Recognizing an AraC/XylS-type helix-turn-helix domain with a minibinder

A helical surface that mixes exposed hydrocarbon with charged and polar groups poses a double problem. A partner must cover the greasy patches while giving each polar group it buries a substitute for water. Here the surface belongs to an HTH AraC/XylS-type domain-containing protein from Paenibacillus, and the partner is a 70-residue minibinder. All structures and effects on binding are computed, not measured, and may be mistaken.

The target sequence is MPASASELAGRLAASIEALVLHAGEADADAAKRGIEQLAQRLGYTAAHCSRVFQSAYGMSPRQYLSMVKLRQAKLLLMDSELSVEQVAVRLGYHDVSQFSKQFKRWTNLSPSAYRQLSF

The binder starts as MRLSPAGLERRLRRDLRQGMARFNAMMAAQGIDVQAVARRTPVDEDAEDDWSDNPELNRIFKALLNFLPV

This is the structural model for those sequences.
Amino acid sequence: MPASASELAGRLAASIEALVLHAGEADADAAKRGIEQLAQRLGYTAAHCSRVFQSAYGMSPRQYLSMVKLRQAKLLLMDSELSVEQVAVRLGYHDVSQFSKQFKRWTNLSPSAYRQLSF
Amino acid sequence: MRLSPAGLERRLRRDLRQGMARFNAMMAAQGIDVQAVARRTPVDEDAEDDWSDNPELNRIFKALLNFLPV
Repeated sequence: MPASASELAGRLAASIEALVLHAGEADADAAKRGIEQLAQRLGYTAAHCSRVFQSAYGMSPRQYLSMVKLRQAKLLLMDSELSVEQVAVRLGYHDVSQFSKQFKRWTNLSPSAYRQLSF
Repeated sequence: MRLSPAGLERRLRRDLRQGMARFNAMMAAQGIDVQAVARRTPVDEDAEDDWSDNPELNRIFKALLNFLPV
């Protein structure tokens, strides 16, 4: 891959990371919009940027977003003052059942079960 | 240790990169080149969730998620 392709993948990863850390609406559509905006600024198609990212990181941009969300979910679940519902809202889910289904798909544990094992 | 917001982002990126590198090395030792699988997998930008049409890539991704610490 050319040096600019590696730099592109890094910039996409940083954009996704920022979405999760700063914007409590880090859904899959937000990652797609961020990729589209960066691609347009640099003169690439979104498809090209996603291909470059997947080749460099071994996962799609959507999967990377999920990985960053999972890390943040685990950290938030360690805070005993936050309910599972509050964790879901902080991560941009509309309701706790959507968050719980996704978290269980990622970890094979419900958020409540995960919290209990973190002690 | 307390970090600024930018410092937290840099810590996250470093920790994820280190974990992914260790994971990729483990997979390579088992004969699986994660990035080669990803390169040959078509990208579907309209997918509605966090998995691809390639079941192998999805299994690798879930294994990675279970490999990484907090």

The binder's first helix lies against target Glu17, Leu21 and Arg71, and its second meets the stretch from Gln54 to Gly58. An acidic loop runs past target Arg62 and Arg105, and the third helix reaches Met67 and Trp106. Each candidate is compared with the parent sequence, the best design so far. Mutations always refer to the binder.

The first candidate combines p.Glu9Asp and p.Asp50His, and the predicted effect is strongly negative. In the parent, Glu9 rests on target Leu21 and hydrogen-bonds to His22, while Asp50 hydrogen-bonds to target Ser66, Gln102 and Trp106. A shorter acid or a bulky ring could disturb these contacts, but the candidate has no reliable placement, and the two effects cannot be separated.

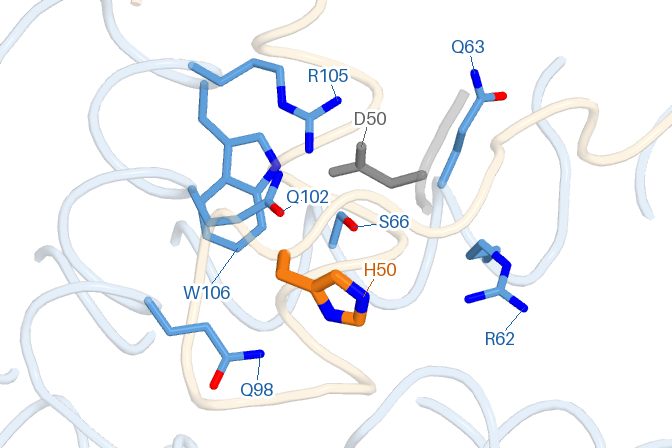
p.Asp50His, overlaid on the parent's pose near target Ser66, Gln102 and Trp106, with the old side chain gray, the new orange and target residues blue. Here and below, any dashes link polar atoms that lie close in one sampled model; the description keeps to bonds found in a majority of the models.

With p.Leu57Phe and p.Leu65Asn, the modelled interface deteriorates. Leu57 only grazes the target, whereas Leu65, in the third helix, lies against target Met67, Leu70 and Trp106. An amide probably suits that greasy patch poorly, although the pose is uncertain and neither mutation is tested alone.

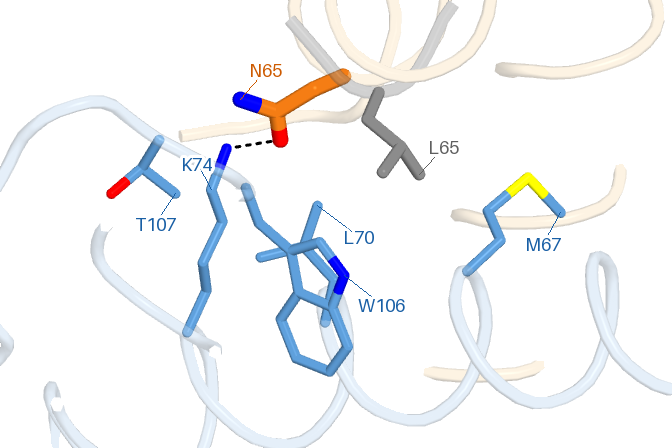
p.Leu65Asn beside target Met67, Leu70 and Trp106.

In the loop, p.Asp49Leu is predicted to diminish binding sharply. Asp49 forms a salt bridge with target Arg105, which leucine cannot replace. No dependable pose emerges, suggesting that this charge pair helps to locate the loop.

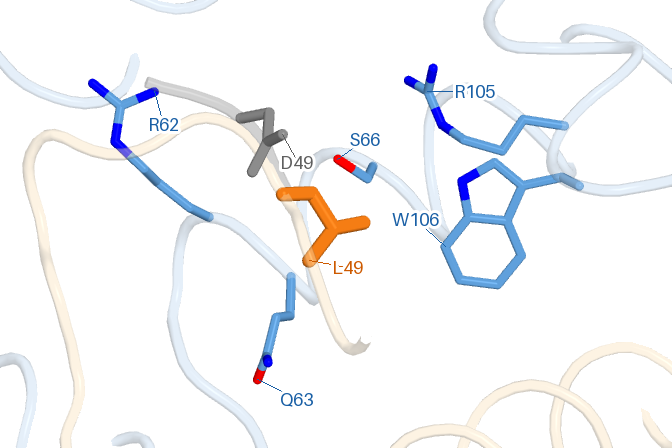
p.Asp49Leu near target Arg62 and Arg105.

Next door, p.Asp50Asn gives a much poorer predicted binder, again without a settled pose. Asparagine keeps the size of aspartate but loses the charge and swaps an acceptor oxygen for a donor. The site, flanked by target Arg62 and Arg105, seems to need the carboxylate itself.

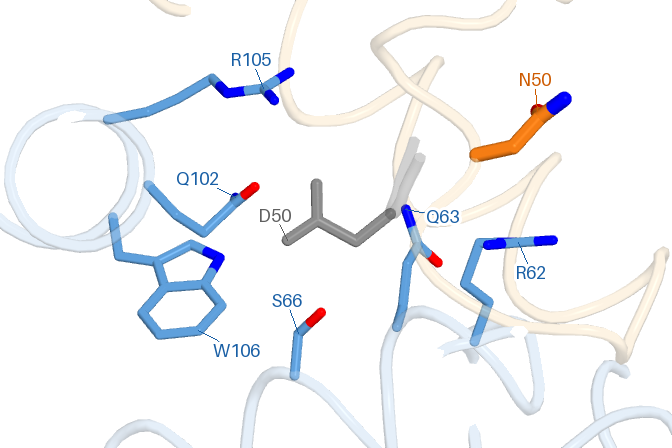
p.Asp50Asn, overlaid on the parent's pose among target Arg62, Ser66, Gln102 and Trp106.

With p.Gln35His in the second helix, the modelled interface improves. Histidine retains glutamine's hydrogen bond to the backbone of target Ala56 and also packs against Tyr57. The ring plausibly adds contact without sacrificing polarity. This candidate becomes the parent sequence.

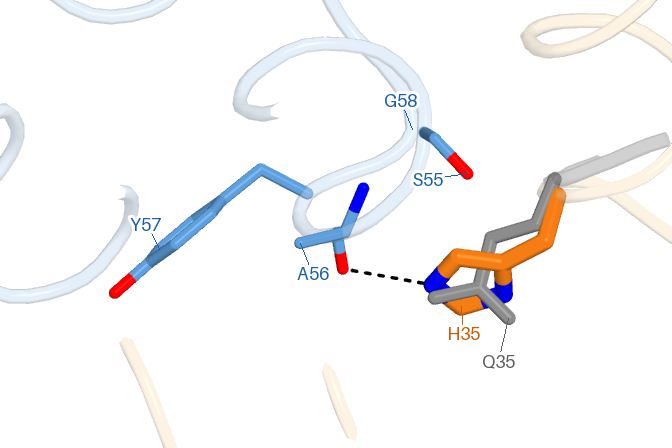
p.Gln35His beside target Ala56 and Tyr57.

Pairing the reversion p.His35Gln with p.Asp50Pro makes the modelled interaction far weaker. The pose is unreliable, but glutamine lacked the Tyr57 contact earlier, and proline has no carboxylate to offer target Ser66 or Trp106. Proline also constrains the loop, so several causes may contribute.

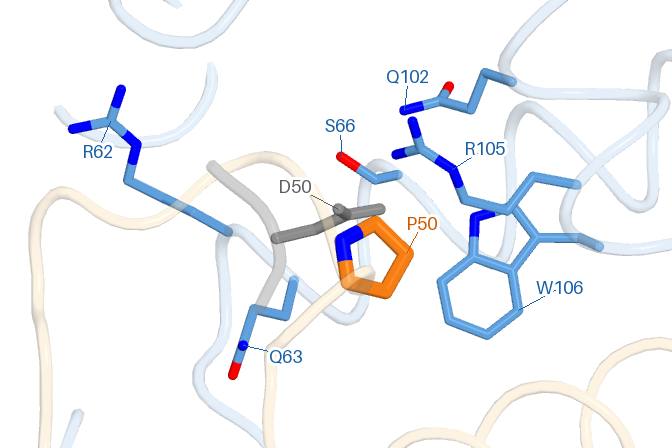
p.Asp50Pro near target Gln63, Ser66 and Trp106.

The third-helix mutation p.Leu57Arg is predicted to boost binding. Leucine brushes target Gly58 and Gln63, and arginine extends this light contact to Gln54, Met59 and Ser60. A long polar side chain may suit this polar rim, though such faint contacts do not fully explain the gain. Arg57 is carried forward.

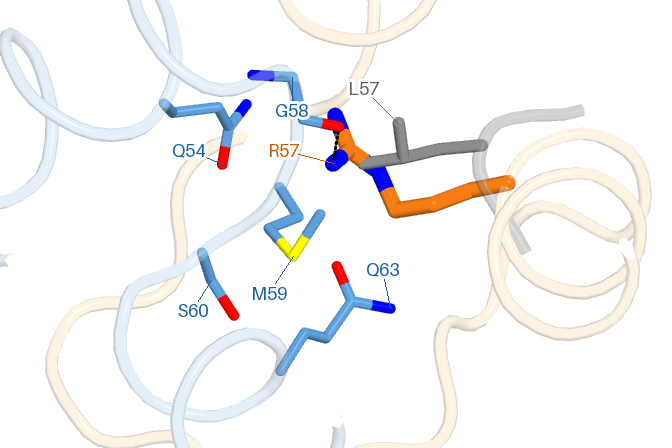
p.Leu57Arg near target Gln54, Ser60 and Gln63.

For p.Met20Ile with p.Arg57Thr, the predicted effect is negative. Met20, in the first helix, packs against target Tyr57 and Tyr64, which the branched isoleucine only skims. Threonine keeps just a slight contact with target Gln63. Lost reach at either position could be responsible.

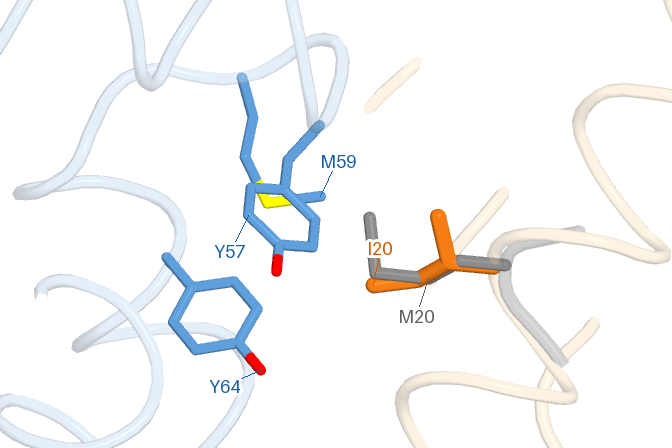
p.Met20Ile beside target Tyr57, Met59 and Tyr64.

The modelled interaction also gets weaker with p.Leu64Ala in the third helix. Leucine lies against target Met67, which alanine hardly reaches, and binder Met20 loses its packing on target Tyr57. The larger side chain appears to support a shared hydrophobic cluster.

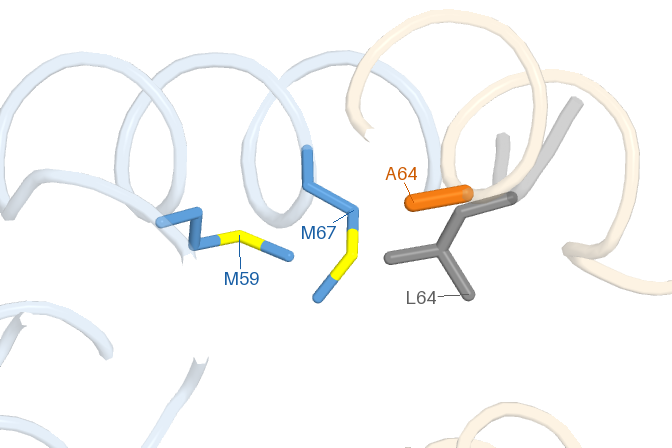
p.Leu64Ala near target Met59 and Met67.

At the binder's C-terminus, p.Val70Asp yields a poorer predicted binder. Valine packs against target Lys74, Leu75 and Met78. Aspartate gains salt bridges to Arg71 and Lys74 and a hydrogen bond to Tyr114, but gives up Leu75, while binder Leu68 leaves target Met67. The new polar contacts apparently fail to repay the lost packing and the cost of stripping water from a charge.

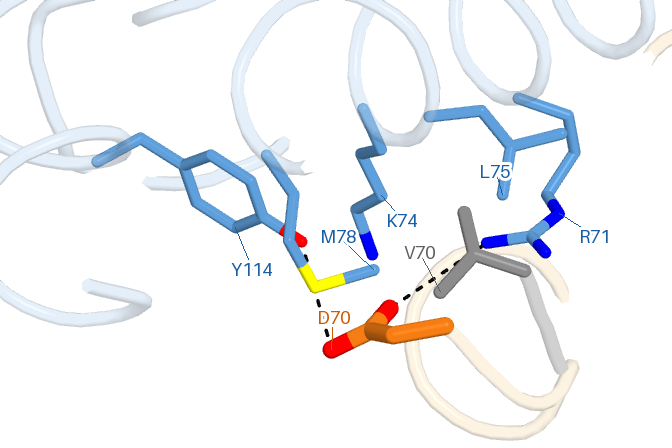
p.Val70Asp among target Arg71, Lys74, Leu75, Met78 and Tyr114.

Together, the loop mutations p.Val43Ile and p.Trp51Phe make the modelled interaction stronger. Val43 contacts target Arg51, whereas Ile43 packs against Ser60 and bonds through its backbone to Gln54. Phe51 keeps tryptophan's contact with target Arg105 but not with Trp106. The loop may sit more favorably, though neither mutation can be credited alone. Both enter the parent sequence.

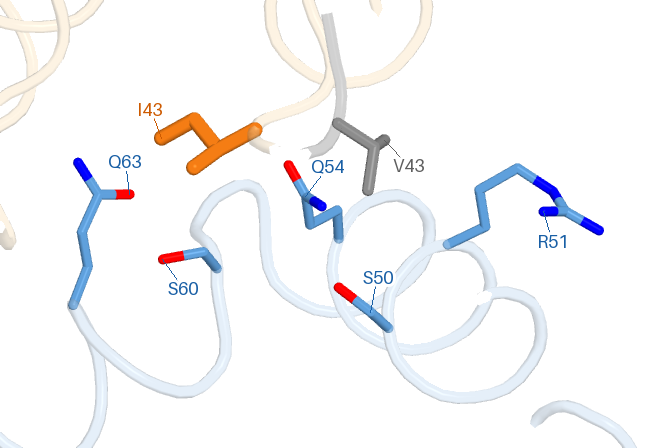
p.Val43Ile near target Arg51, Gln54 and Ser60.

The charge reversal p.Glu45Arg has a negative predicted effect. Glutamate lies against target Ala46 and Ala47, arginine against Ala47 only, and binder Ile43 loses target Ser60. No salt bridge is broken, so a shift of the loop is a possible cause.

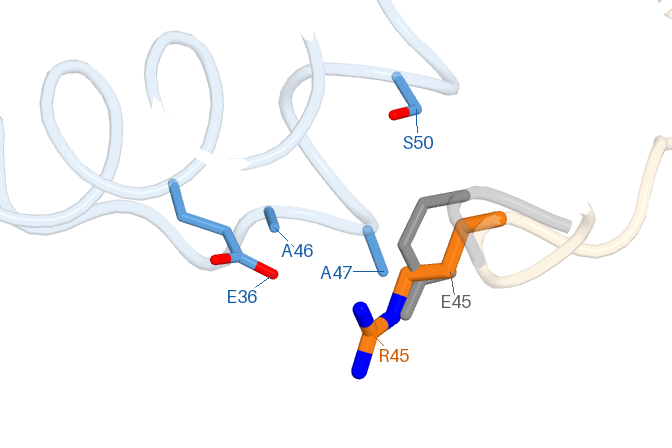
p.Glu45Arg beside target Ala46 and Ala47.

With p.Asp46Glu, the modelled interface deteriorates markedly. Aspartate makes only glancing contact with target Lys32, and glutamate has no steady partner. That small difference hardly explains the result. However, binder Ile43 loses both target Gln54 and Ser60, suggesting a rearranged loop.

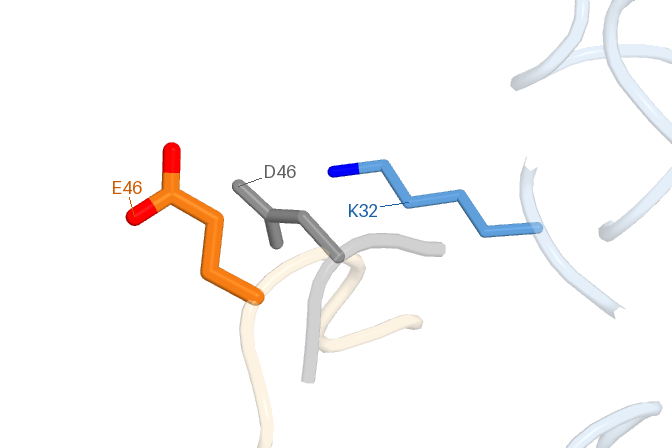
p.Asp46Glu near target Lys32.

Combining p.Arg57His with p.Asn66Gln is predicted to diminish binding. In the current parent, Arg57 hydrogen-bonds to target Gln63, which the shorter histidine merely brushes. Position 66 stays marginal, near target Thr107, with either amide. The lost bond is a plausible cause, but it is not isolated.

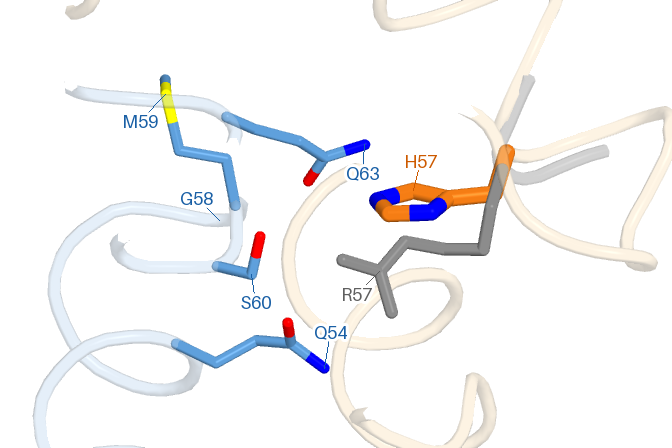
p.Arg57His near target Gly58 and Gln63.

The candidate carrying p.Asp46Tyr is a poorer predicted binder. Tyrosine packs against target Lys32 more closely than aspartate does, yet binder His35 loses target Tyr57, and the Ile43 backbone bond to Gln54 disappears. As with glutamate, a larger residue here seems to unsettle contacts elsewhere.

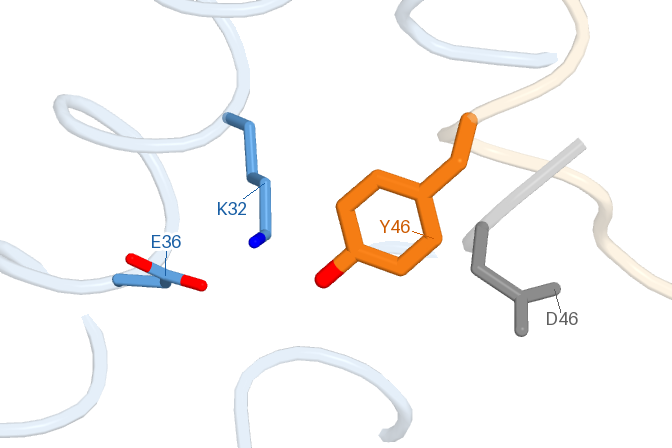
p.Asp46Tyr near target Lys32 and Glu36.

With p.Arg13Ser and p.Arg39Phe, the modelled interaction gets much weaker. In the first helix, the Arg13 salt bridge to target Glu17 gives way to a serine hydrogen bond. In the second, Arg39 packs against target Ser55, whereas phenylalanine only grazes Arg51. Either loss could matter.

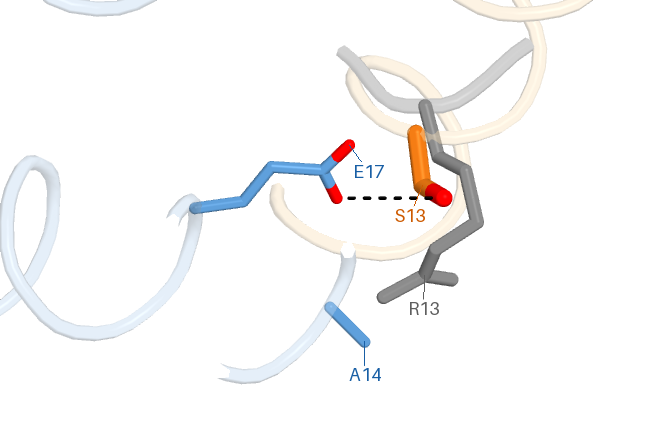
p.Arg13Ser near target Ala14 and Glu17.

The third-helix pair p.Phe61Ala and p.Lys62His has a strongly negative predicted effect. Phe61 covers target Gln63, while alanine contacts Trp106 instead. Lys62 hydrogen-bonds to target Asn108 and the Arg105 backbone; histidine keeps the packing on Trp106 but bonds only to that residue's backbone. Lost bulk and lost reach may both contribute.

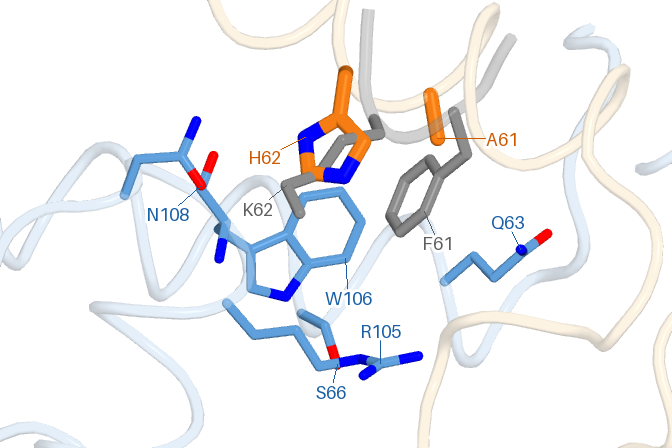
p.Phe61Ala and p.Lys62His near target Gln63, Arg105, Trp106 and Asn108.

In the first helix, p.Leu16Trp is predicted to diminish binding greatly. Leucine fits against target Met67 and Arg71. Tryptophan keeps Met67 and adds packing and a hydrogen bond to Tyr64, but binder Glu9 loses target His22, and binder Leu12 loses Glu17 and Leu21. The large ring probably levers the helix out of position.

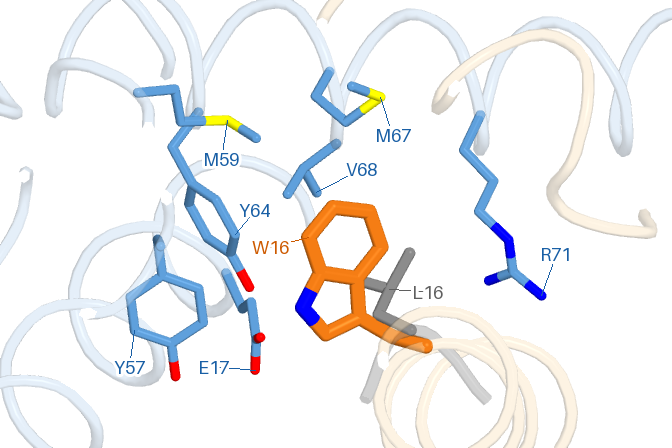
p.Leu16Trp among target Tyr64, Met67 and Arg71.

The best design carries p.Gln35His, p.Val43Ile, p.Trp51Phe and p.Leu57Arg. It is a far better predicted binder than the starting design, and its interface is modelled with confidence.

Its sequence is MRLSPAGLERRLRRDLRQGMARFNAMMAAQGIDVHAVARRTPIDEDAEDDFSDNPERNRIFKALLNFLPV

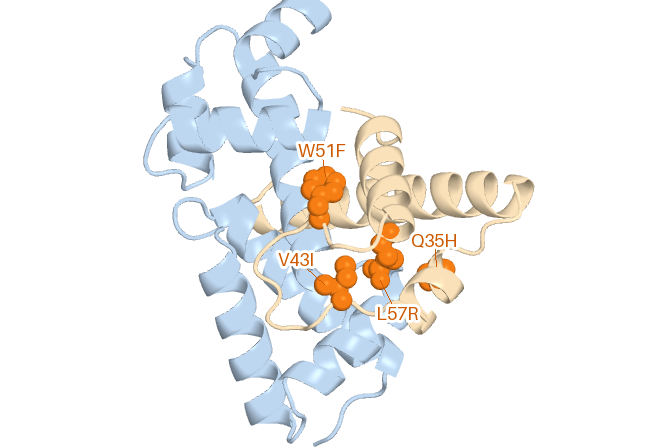
The final complex, with the target pale blue, the binder pale orange and side chains that differ from the start as orange spheres.

The predictions favor a binder that sets an acidic loop beside a closely fitted hydrophobic patch. Binder Asp49 and Asp50 pair with target Arg105, and Asp50 also hydrogen-bonds to Ser66, Gln102 and Trp106. Around target Met67, the preferred side chains are flexible and nonpolar: binder Leu16, Met20, Leu64 and Leu65, with Val70 nearby on target Leu75. At the rim, the models favor binder His35 against target Tyr57 and Arg57 reaching Gln63, along with Ile43 and Phe51 as a pair. Binder Arg13, Phe61 and Lys62 also seem worth keeping, though each was changed only alongside another residue.

The predictions argue against neutralizing position 49 or 50, enlarging 46, reversing the charge at 45, trimming 64, crowding 16 with a large ring or placing an acid at 70. On this surface, a new local contact is not expected to help when it displaces contacts elsewhere.